Target, aminoglycoside 6-adenylyltransferase from the Terrabacteria group: MLYDVIRRELHDMINYYIGTQHGFNLSTGKAGKCFKKYLPAELYAQYCATCSGSDYADIWASIDAMCNLFHTLAVTVAAHFDFTYRQEEEDGIREYLRMVKSNEY

Starting antibody Fv: VH: QVQLKESGPGLVAPSQSLSITCTVSGFSLTDKAVHWVRQPPGKGLEWLGIIFDNGVTYYDSALMSRLSISKDNSKSQVFLKMNSLQSTDTAMYYCASGGEESKLSFQYWGQGTLVTVSA VL: DVLMTQTPLSLPVSLGDQASISCRSSQIPKFSFLVPPLEWYLQKPGQSPKLLIYKVSNRASGVPDRFSGSGSGTDFTLKISGVEAEDLGVYYCFQRGFQSATFGGGTQLEIK

The predicted pose of the binder on its target:
């Protein structure tokens, strides 16, 4: 399911971000149970905001919040590793998600 | 002007530990990462690890059980420690840092220090 | 871990020839918009390595424009148009992953 795929990708990116700050030998627990311990308070608050209610509109609001947090973290992770950030590729993925939403809404 | 200089023991007996100091100038260790790279005589370059400006370290997976990288920001020194030396650890050891355009490249290299592991 | 396969291992040339060195990365990018950099280095005998190319195709300061880098995905190429005597030595590619970094095995550019 699209929601679960995006959440998995977000969790992967959160783990990379935590690794850039604390090293990759830390366990963040299954399903992100230890994110509060290792994320700055403002980023953890953003993560919690992605976990809103389960109705159709809330699901798409959650997807949008996940993508926004993913972007914030990905820029930081890219800067840490000196990777090239290709905004046009991310823009294409965000456009795909908008098309999916309009076909399901 | 960025400079790096390695200082090591030269000759070390097998099973002992290696300690090498990289002294940097022209930048602050709170602003840039430093890599360690080695080259066995007549062989290719081998990346060993990195210490980032924030102190996070990454190591080559094959060597990570024997490696430790640390630093003292106030002394502008980065330290490489490797345990349980064998003759295959004989190499030229370099420290290196990036430049303004590519901060994690090897734009600046030390001259290297040869470490020989021999009975 | 990332493996870098570099070909050829030895490249004999005449001065003035074009030289081409290939590097293949085993790293498949996890996210298409986070692109790991690919770098090229030259090591002359008795010297520390020297950065030639960073981020696939950008020449480092002081590197002549006869050196060019190209490639994408997992396949990368260094080209030298009009090889000069000062270009002789061993060439290495290098790429970082999220938790690892690897040099290629090297290509010795030499006079045939």
């Amino acid at each position: 399911m699209l929601y679960d795929v995006i959440r998995r990708e977000l969790h992967d990116m959160i783990n990379y971000y935590i690794g850039t700050q604390h090293g990759f030998n830390l366990s963040t627990g299954k399903a992100g149970k230890c994110f509060k311990k290792y994320l700055p308070a403002e980023l953890y608050a953003q993560y919690c905001a992605t976990c809103s209610g389960s109705d159709y509109a809330d699901i798409w609001a959650s997807i949008d919040a996940m993508c926004n947090l993913f972007h914030t973290l990905a820029v930081t992770v890219a800067a840490h590793f000196d990777f090239t950030y290709r905004q046009e590729e991310e823009d294409g993925i965000r456009e795909y998600l908008r098309m999916v939403k309009s076909n399901e809404y | 002007q960025v400079q790096l200089k390695e200082s090591g023991p030269g000759l070390v007996a097998p099973s002992q530990s290696l300690s090498i100091t990289c002294t940097v100038s022209g930048f602050s260790l709170t602003d840039k990462a430093v890599h360690w790279v080695r080259q066995p005589p007549g062989k290719g370059l081998e990346w060993l690890g990195i210490i980032f400006d924030n102190g996070v370290t990454y190591y080559d997976s094959a060597l990570m059980s024997r490696l430790s990288i640390s630093k003292d920001n106030s002394k502008s020194q980065v330290f490489l420690k490797m345990n349980s030396l064998q003759s295959t650890d004989t190499a030229m050891y370099y420290c290196a840092s990036g430049g303004e355009e590519s901060k994690l490249s090897f734009q600046y290299w030390g001259q290297g220090t040869l470490v020989t592991v021999s009975a | 871990d990332v493996l870098m396969t570099q070909t050829p291992l030895s490249l004999p040339v005449s001065l003035g020839d074009q030289a081409s060195i290939s590097c293949r990365s085993s790293q498949i990018p996890k996210f298409s918009f986070l692109v790991p950099p690919l770098e090229w280095y030259l090591q002359k005998p008795g010297q520390s390595p020297k950065l030639l190319i960073y981020k696939v195709s950008n020449r480092a300061s002081g590197v002549p424009d006869r050196f060019s880098g190209s490639g994408s995905g997992t396949d990368f190429t260094l080209k030298i148009s009009g090889v000069e005597a000062e270009d002789l030595g061993v060439y290495y590619c290098f790429q970082r992953g999220f938790q690892s970094a690897t040099f290629g095995g090297g290509t010795q550019l030499e006079i045939k």

H: and L: mark the antibody's heavy and light chains, each numbered sequentially, and unprefixed residues belong to the target. The site combines helical residues such as D12, M13, Y16, F70 and V77 to F81 with loop residues F24 and D82 to R86. All structures and outcomes here are computed by a model, not measured.

Q: How does the first candidate, L:F33L + L:V35E + L:G97N, compare with the start?

A: It ranks better and becomes the incumbent, with all three replacements carried forward. In CDR-L1, L:L33 gives up side-chain contact with R86 and I93 but stays against F70, Y85, E89 and E90. Backbone hydrogen bonds from L:33 to R86 and L:35 to T84 persist, while L:N97 only grazes F83. L:S32 gains a backbone bond to R86, L:F31 reaches D12 and L:L34 reaches M13. The loop may sit more snugly, though no single replacement can take the credit.

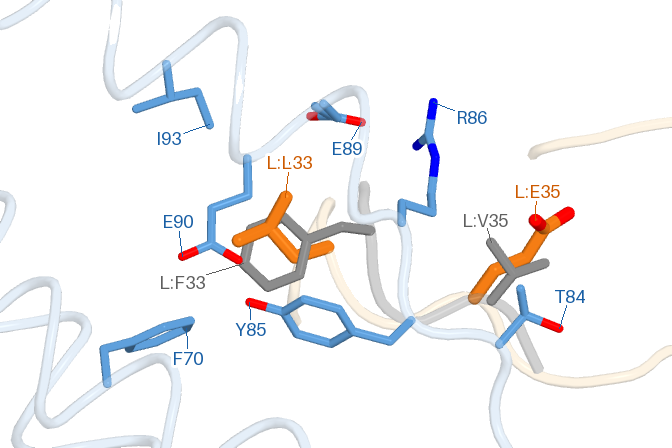
L:F33L and L:V35E near F70, T84, Y85 and R86, with old side chains gray, new ones orange and target residues blue. Only one of the repeated predictions is pictured each time, with dashes for its possible hydrogen bonds; some don't hold up in repeat predictions, and the text doesn't count them.

Q: What does H:F52L + H:Q107A do?

A: Predicted affinity rises, and both replacements join the incumbent. The contacts do not explain why. In CDR-H2, leucine only brushes H80, where phenylalanine rested, and H:N54 loses its hydrogen bond to the T20 backbone. H:107 has no steady target contact before or after.

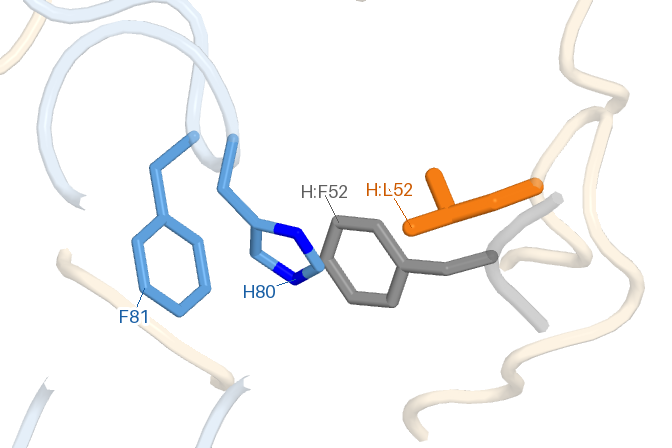
H:F52L beside H80 and F81.

Q: How does L:P36G + L:N97T + L:F98L fare?

A: It ranks far worse. In CDR-L3, L:F98 lies among Y16, V77, F81 and F83, and the smaller leucine loses V77. Glycine at L:36 nearly lets go of F83, while L:97 stays peripheral. A less filled hydrophobic patch and a looser CDR-L1 could both contribute.

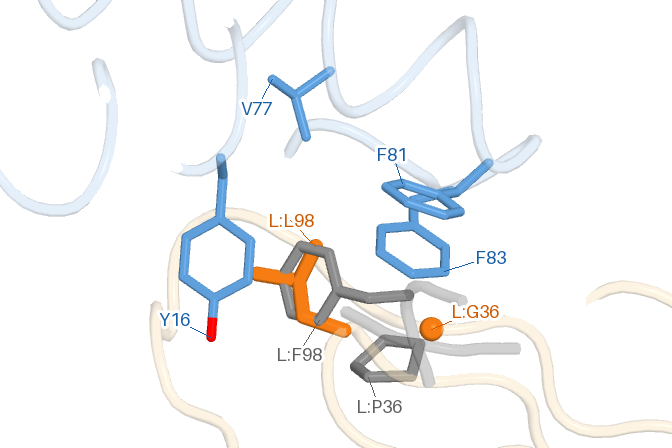
L:F98L and L:P36G with Y16, V77, F81 and F83.

Q: What happens with H:S102K + L:L34I?

A: This candidate is expected to be a weaker binder. L:L34 nestles against M13, V77, A78, F83 and Y85. Isoleucine, branching nearer the backbone, gains A74 but loses V77 and Y85, so shape may matter here. H:K102 only skims D82, as serine did, forming no salt bridge.

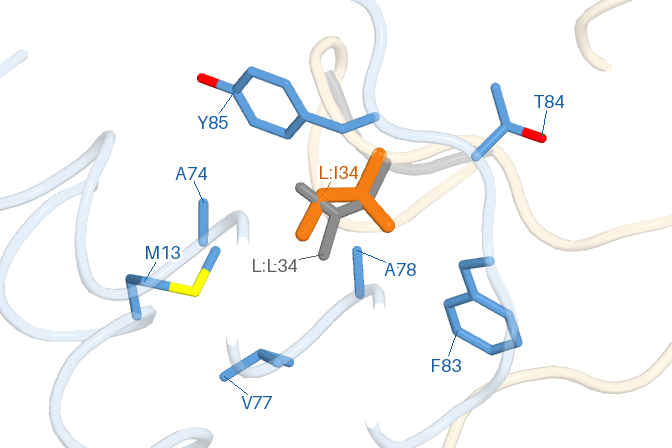
L:L34I among M13, A74, V77, A78, F83 and Y85.

Q: And L:K30S + L:F31V + L:F98N?

A: Predicted affinity falls sharply. Serine at L:30 gives up the salt bridge to D12 and contact with Y16, while L:V31 no longer reaches D12 or F70. L:N98 hydrogen-bonds to Y16 but loses V77 and F83. The new bond probably cannot repay the lost charge pairing and hydrophobic cover.

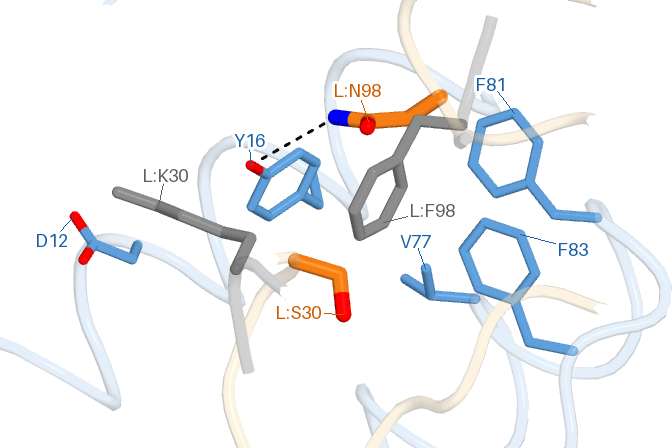
L:F98N and L:K30S with D12, Y16, V77, F81 and F83.

Q: Where does L:S32G + L:P36T + L:F98L land?

A: It ranks far below the incumbent. L:G32 loses the hydrogen bonds that serine made to R86 and E89, perhaps loosening the loop. L:T36 still meets F83, but L:L98 again misses V77.

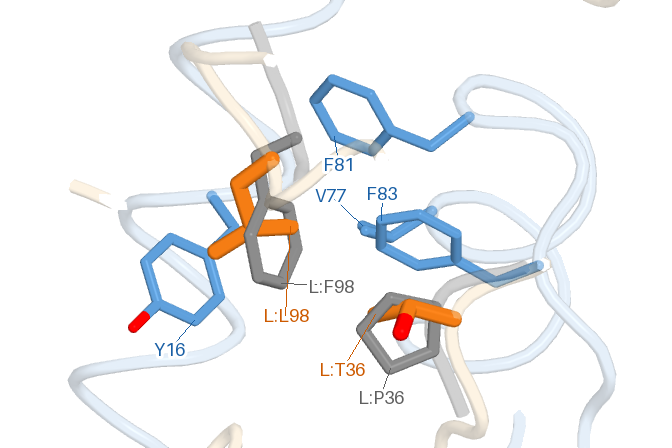
L:F98L and L:P36T with Y16, V77, F81 and F83.

Q: What comes of H:Y58I + L:P36F + L:P37F?

A: A far weaker binder is expected, and the model cannot place it reliably. In the incumbent, H:Y58 lies against F24, H80 and F81 and hydrogen-bonds to H80, while both prolines rest on F83. Isoleucine lacks the hydroxyl, and two bulky rings might distort CDR-L1.

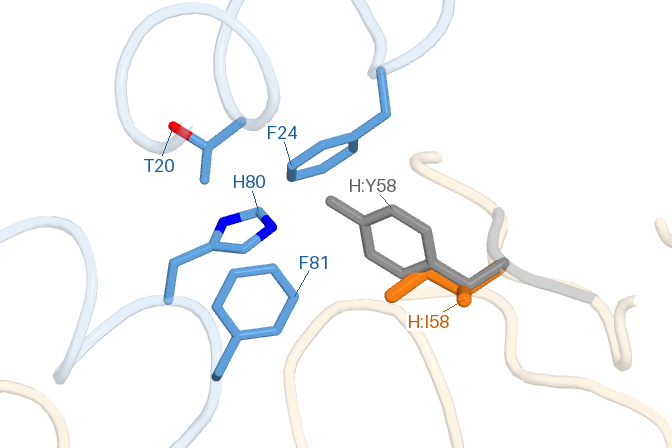
H:Y58I laid onto the earlier design's pose, with T20, F24, H80 and F81.

Q: How about H:L52F + H:Y58F + L:F98Y?

A: It ranks worse. The restored H:F52 contacts H80 and F81, but H:F58 keeps only F24, losing the hydrogen bond to H80. L:Y98 holds Y16 and F83 without V77 or F81. The missing H:58 hydroxyl is one plausible cost, and the candidate also undoes a replacement from an earlier gain.

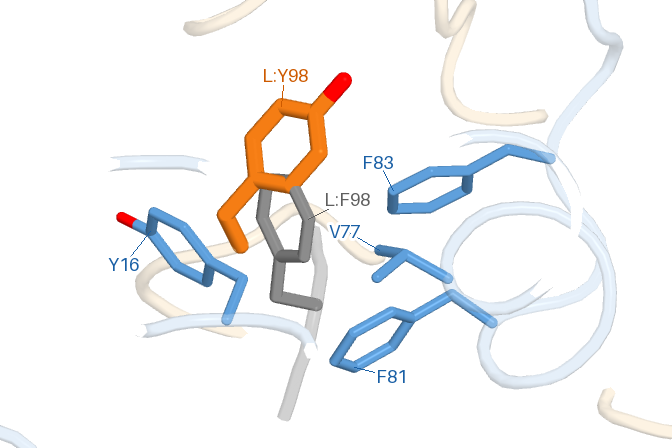
L:F98Y with Y16, V77, F81 and F83.

Q: What is the effect of L:L33I + L:F98Y?

A: Predicted affinity is about the same, and the incumbent stays. L:I33 keeps leucine's contacts and adds I93. This time L:Y98 retains all of phenylalanine's partners, suggesting that either ring can fit and that the previous candidate's loss may have depended on its heavy-chain replacements.

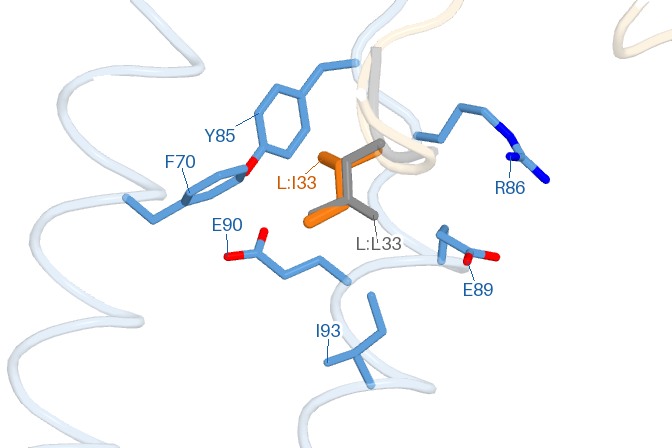
L:L33I with F70, Y85, R86, E89, E90 and I93.

Q: How does L:F31V + L:Q99W compare?

A: Predicted affinity falls. L:V31 touches only Y16, where phenylalanine also covered D12, M13 and F70, and neighboring L:K30 no longer lies closely against D12 and Y16. L:W99 keeps F24 and adds Y16, which apparently does not compensate.

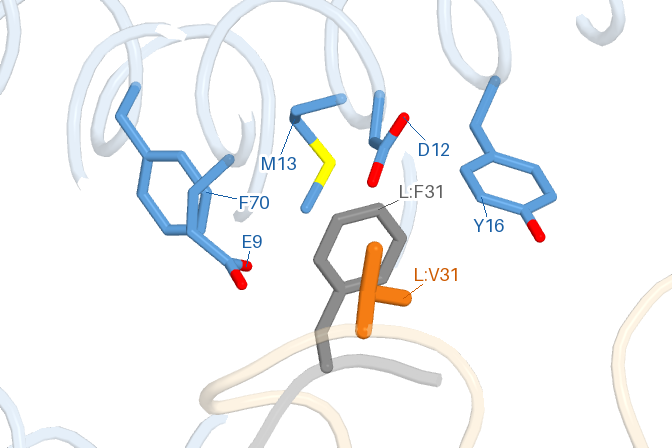
L:F31V with E9, D12, M13, Y16 and F70.

Q: What does H:S102G + L:P36A bring?

A: It ranks about level with the incumbent and is not adopted. H:102 remains at the fringe of D82, and alanine at L:36 still rests on F83. A small nonpolar side chain seems sufficient there.

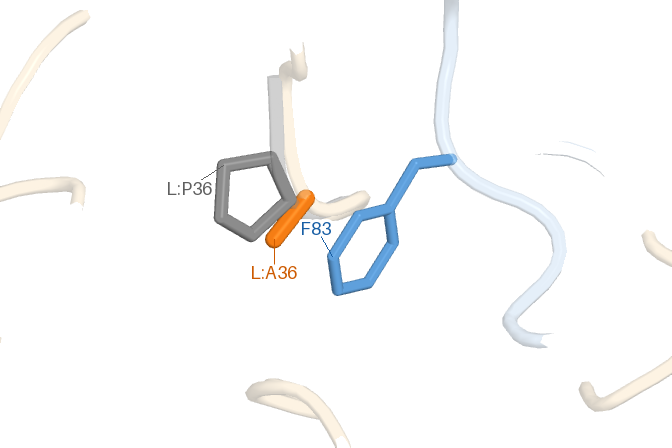
L:P36A beside F83.

Q: And H:Y58I + L:L33K + L:L34F?

A: This is expected to be a far weaker binder. H:I58 retains F24 but loses H80 and F81. L:K33 keeps leucine's contacts without forming a salt bridge to E89 or E90, and L:F34 adds A74. The heavy-chain loss, an unpaired charge near F70 or crowding at L:34 could each be responsible.

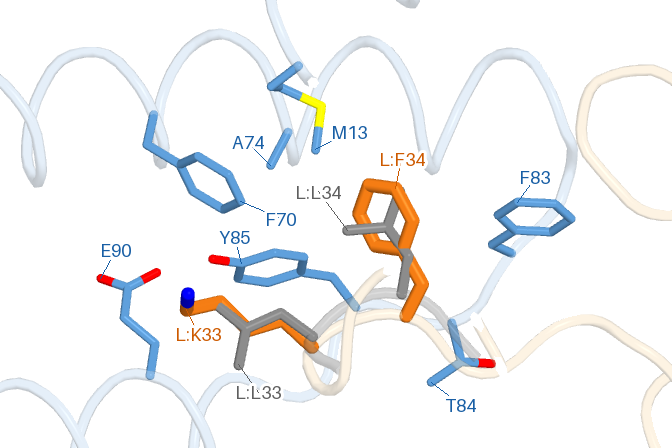
L:L34F and L:L33K with M13, F70, A74, F83, Y85 and E90.

Q: What happens with H:L104I + L:L33Y + L:P37V?

A: It ranks far worse, and its placement is too uncertain to read contacts from. The replacements alter the CDR-H3 leucine against F81 and D82, the leucine beside F70 and Y85, and a proline on F83. Size alone is an unconvincing explanation at L:33, since the start held phenylalanine there.

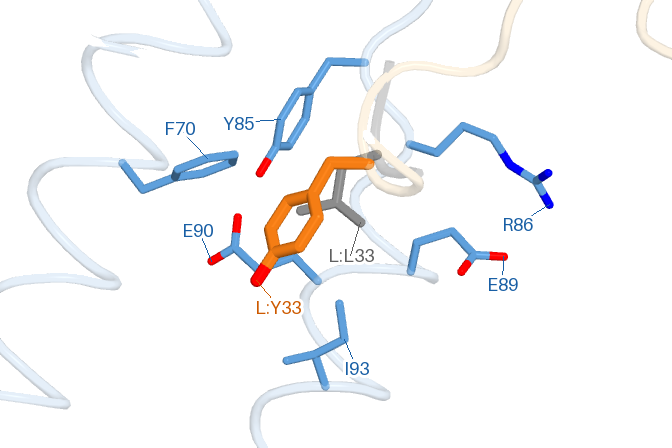
L:L33Y with F70, Y85, R86, E89, E90 and I93.

Q: How does H:L104Q + L:R96W fare?

A: Predicted affinity drops steeply. L:W96 reaches F83 but gives up arginine's salt bridge to D82. Polar H:Q104 leaves F81 and hardly meets D82. Together they probably weaken the hold on this acidic residue and its aromatic neighbor.

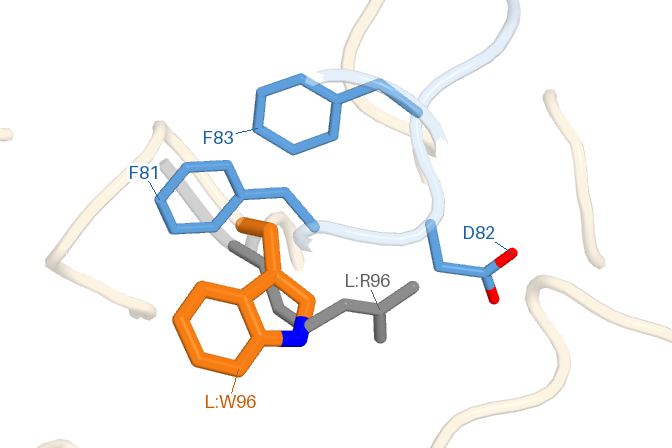
L:R96W with F81, D82 and F83.

Q: What about L:F31H + L:L34R?

A: A much weaker binder is expected, with no dependable pose. Both original side chains lie against M13 and nearby hydrophobic residues. Burying a more polar ring and a charged arginine there would plausibly be costly.

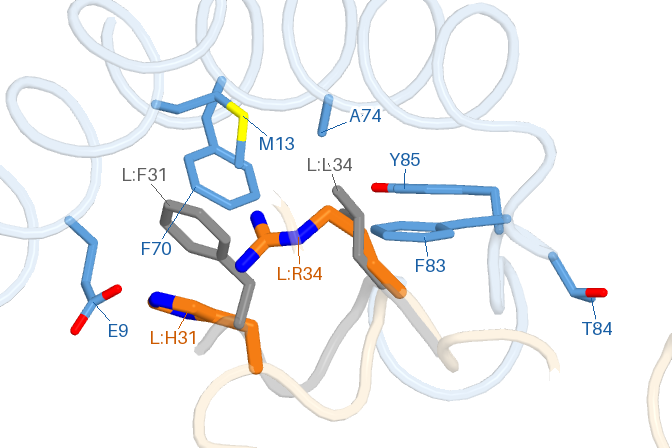
L:L34R and L:F31H with M13, F70, A74, F83 and Y85.

Q: Where does H:Y58W + L:P36I stand?

A: It ranks far worse. Tryptophan keeps F24 and F81 but loses H80 and its hydrogen bond. L:I36 still touches F83, yet L:L34 loses M13 and A78, hinting that CDR-L1 has shifted.

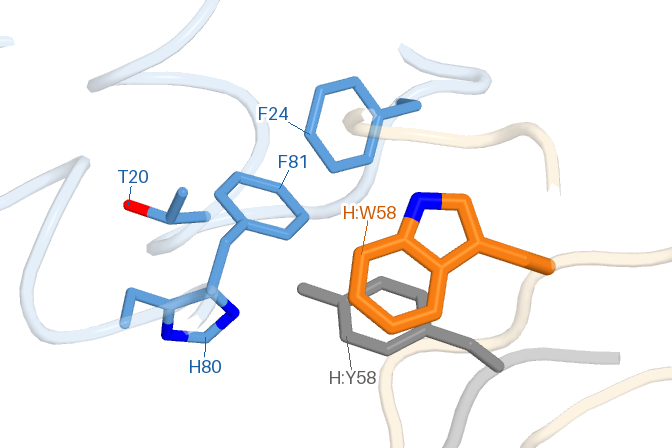
H:Y58W with T20, F24, H80 and F81.

Q: What does L:N97S + L:F98D do?

A: Predicted affinity falls. L:97 still only grazes F83. L:D98 hydrogen-bonds to Y16 but loses V77 and F83, and the salt bridge from L:K30 to D12 disappears. A carboxylate seems a poor match for this hydrophobic patch.

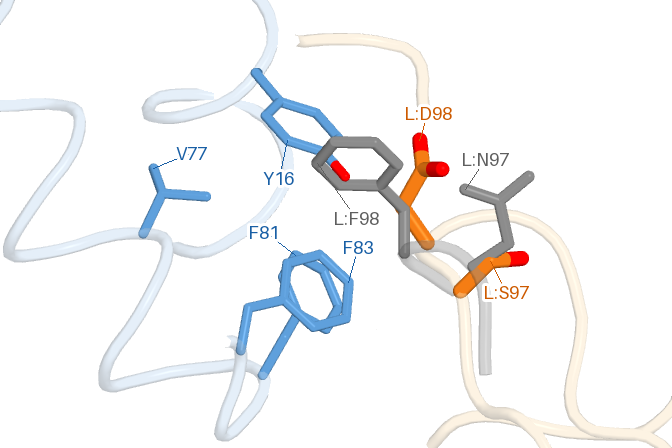
L:F98D and L:N97S with Y16, V77, F81 and F83.

The best design overall carries H:F52L + H:Q107A + L:F33L + L:V35E + L:G97N. It ranks far better than the start, and its interface is predicted with confidence.

Final design: VH: QVQLKESGPGLVAPSQSLSITCTVSGFSLTDKAVHWVRQPPGKGLEWLGIILDNGVTYYDSALMSRLSISKDNSKSQVFLKMNSLQSTDTAMYYCASGGEESKLSFAYWGQGTLVTVSA VL: DVLMTQTPLSLPVSLGDQASISCRSSQIPKFSLLEPPLEWYLQKPGQSPKLLIYKVSNRASGVPDRFSGSGSGTDFTLKISGVEAEDLGVYYCFQRNFQSATFGGGTQLEIK

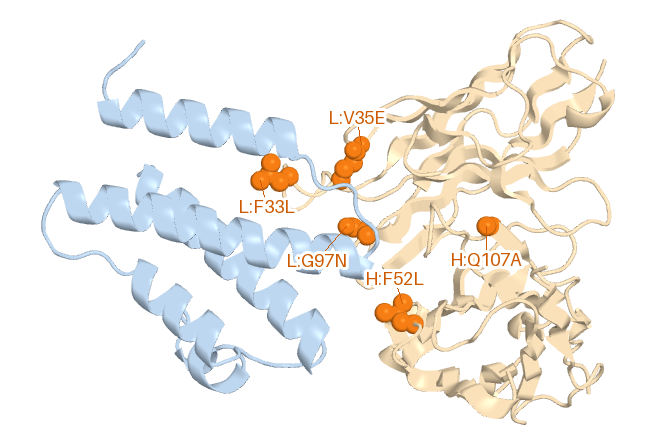
The whole final complex, with the target pale blue, the binder pale orange and side chains that differ from the start as orange spheres.

Q: What does this target want from a binder?

A: The predictions favor a hydrophobic center held mainly by the light chain, although most evidence comes from combined replacements. That means phenylalanine at L:31 against M13, Y16 and F70, leucine or isoleucine at L:33, leucine at L:34, and phenylalanine or possibly tyrosine at L:98. F83 suits compact residues, with proline or alanine at L:36 and proline at L:37.

Around that center, the favored design bonds the CDR-L1 backbone to T84 and R86 and L:S32 to E89. It pairs L:K30 with D12, and L:K55 and L:R96 with D82, where H:K103 and H:L104 also sit. Tyrosine at H:58 supplies both a ring for F24 and F81 and a hydrogen bond to H80.

The predictions argue against shrinking L:31 or L:98, putting charge into the hydrophobic center, adding bulk at L:36 or L:37, replacing H:Y58, or trading away the salt bridges.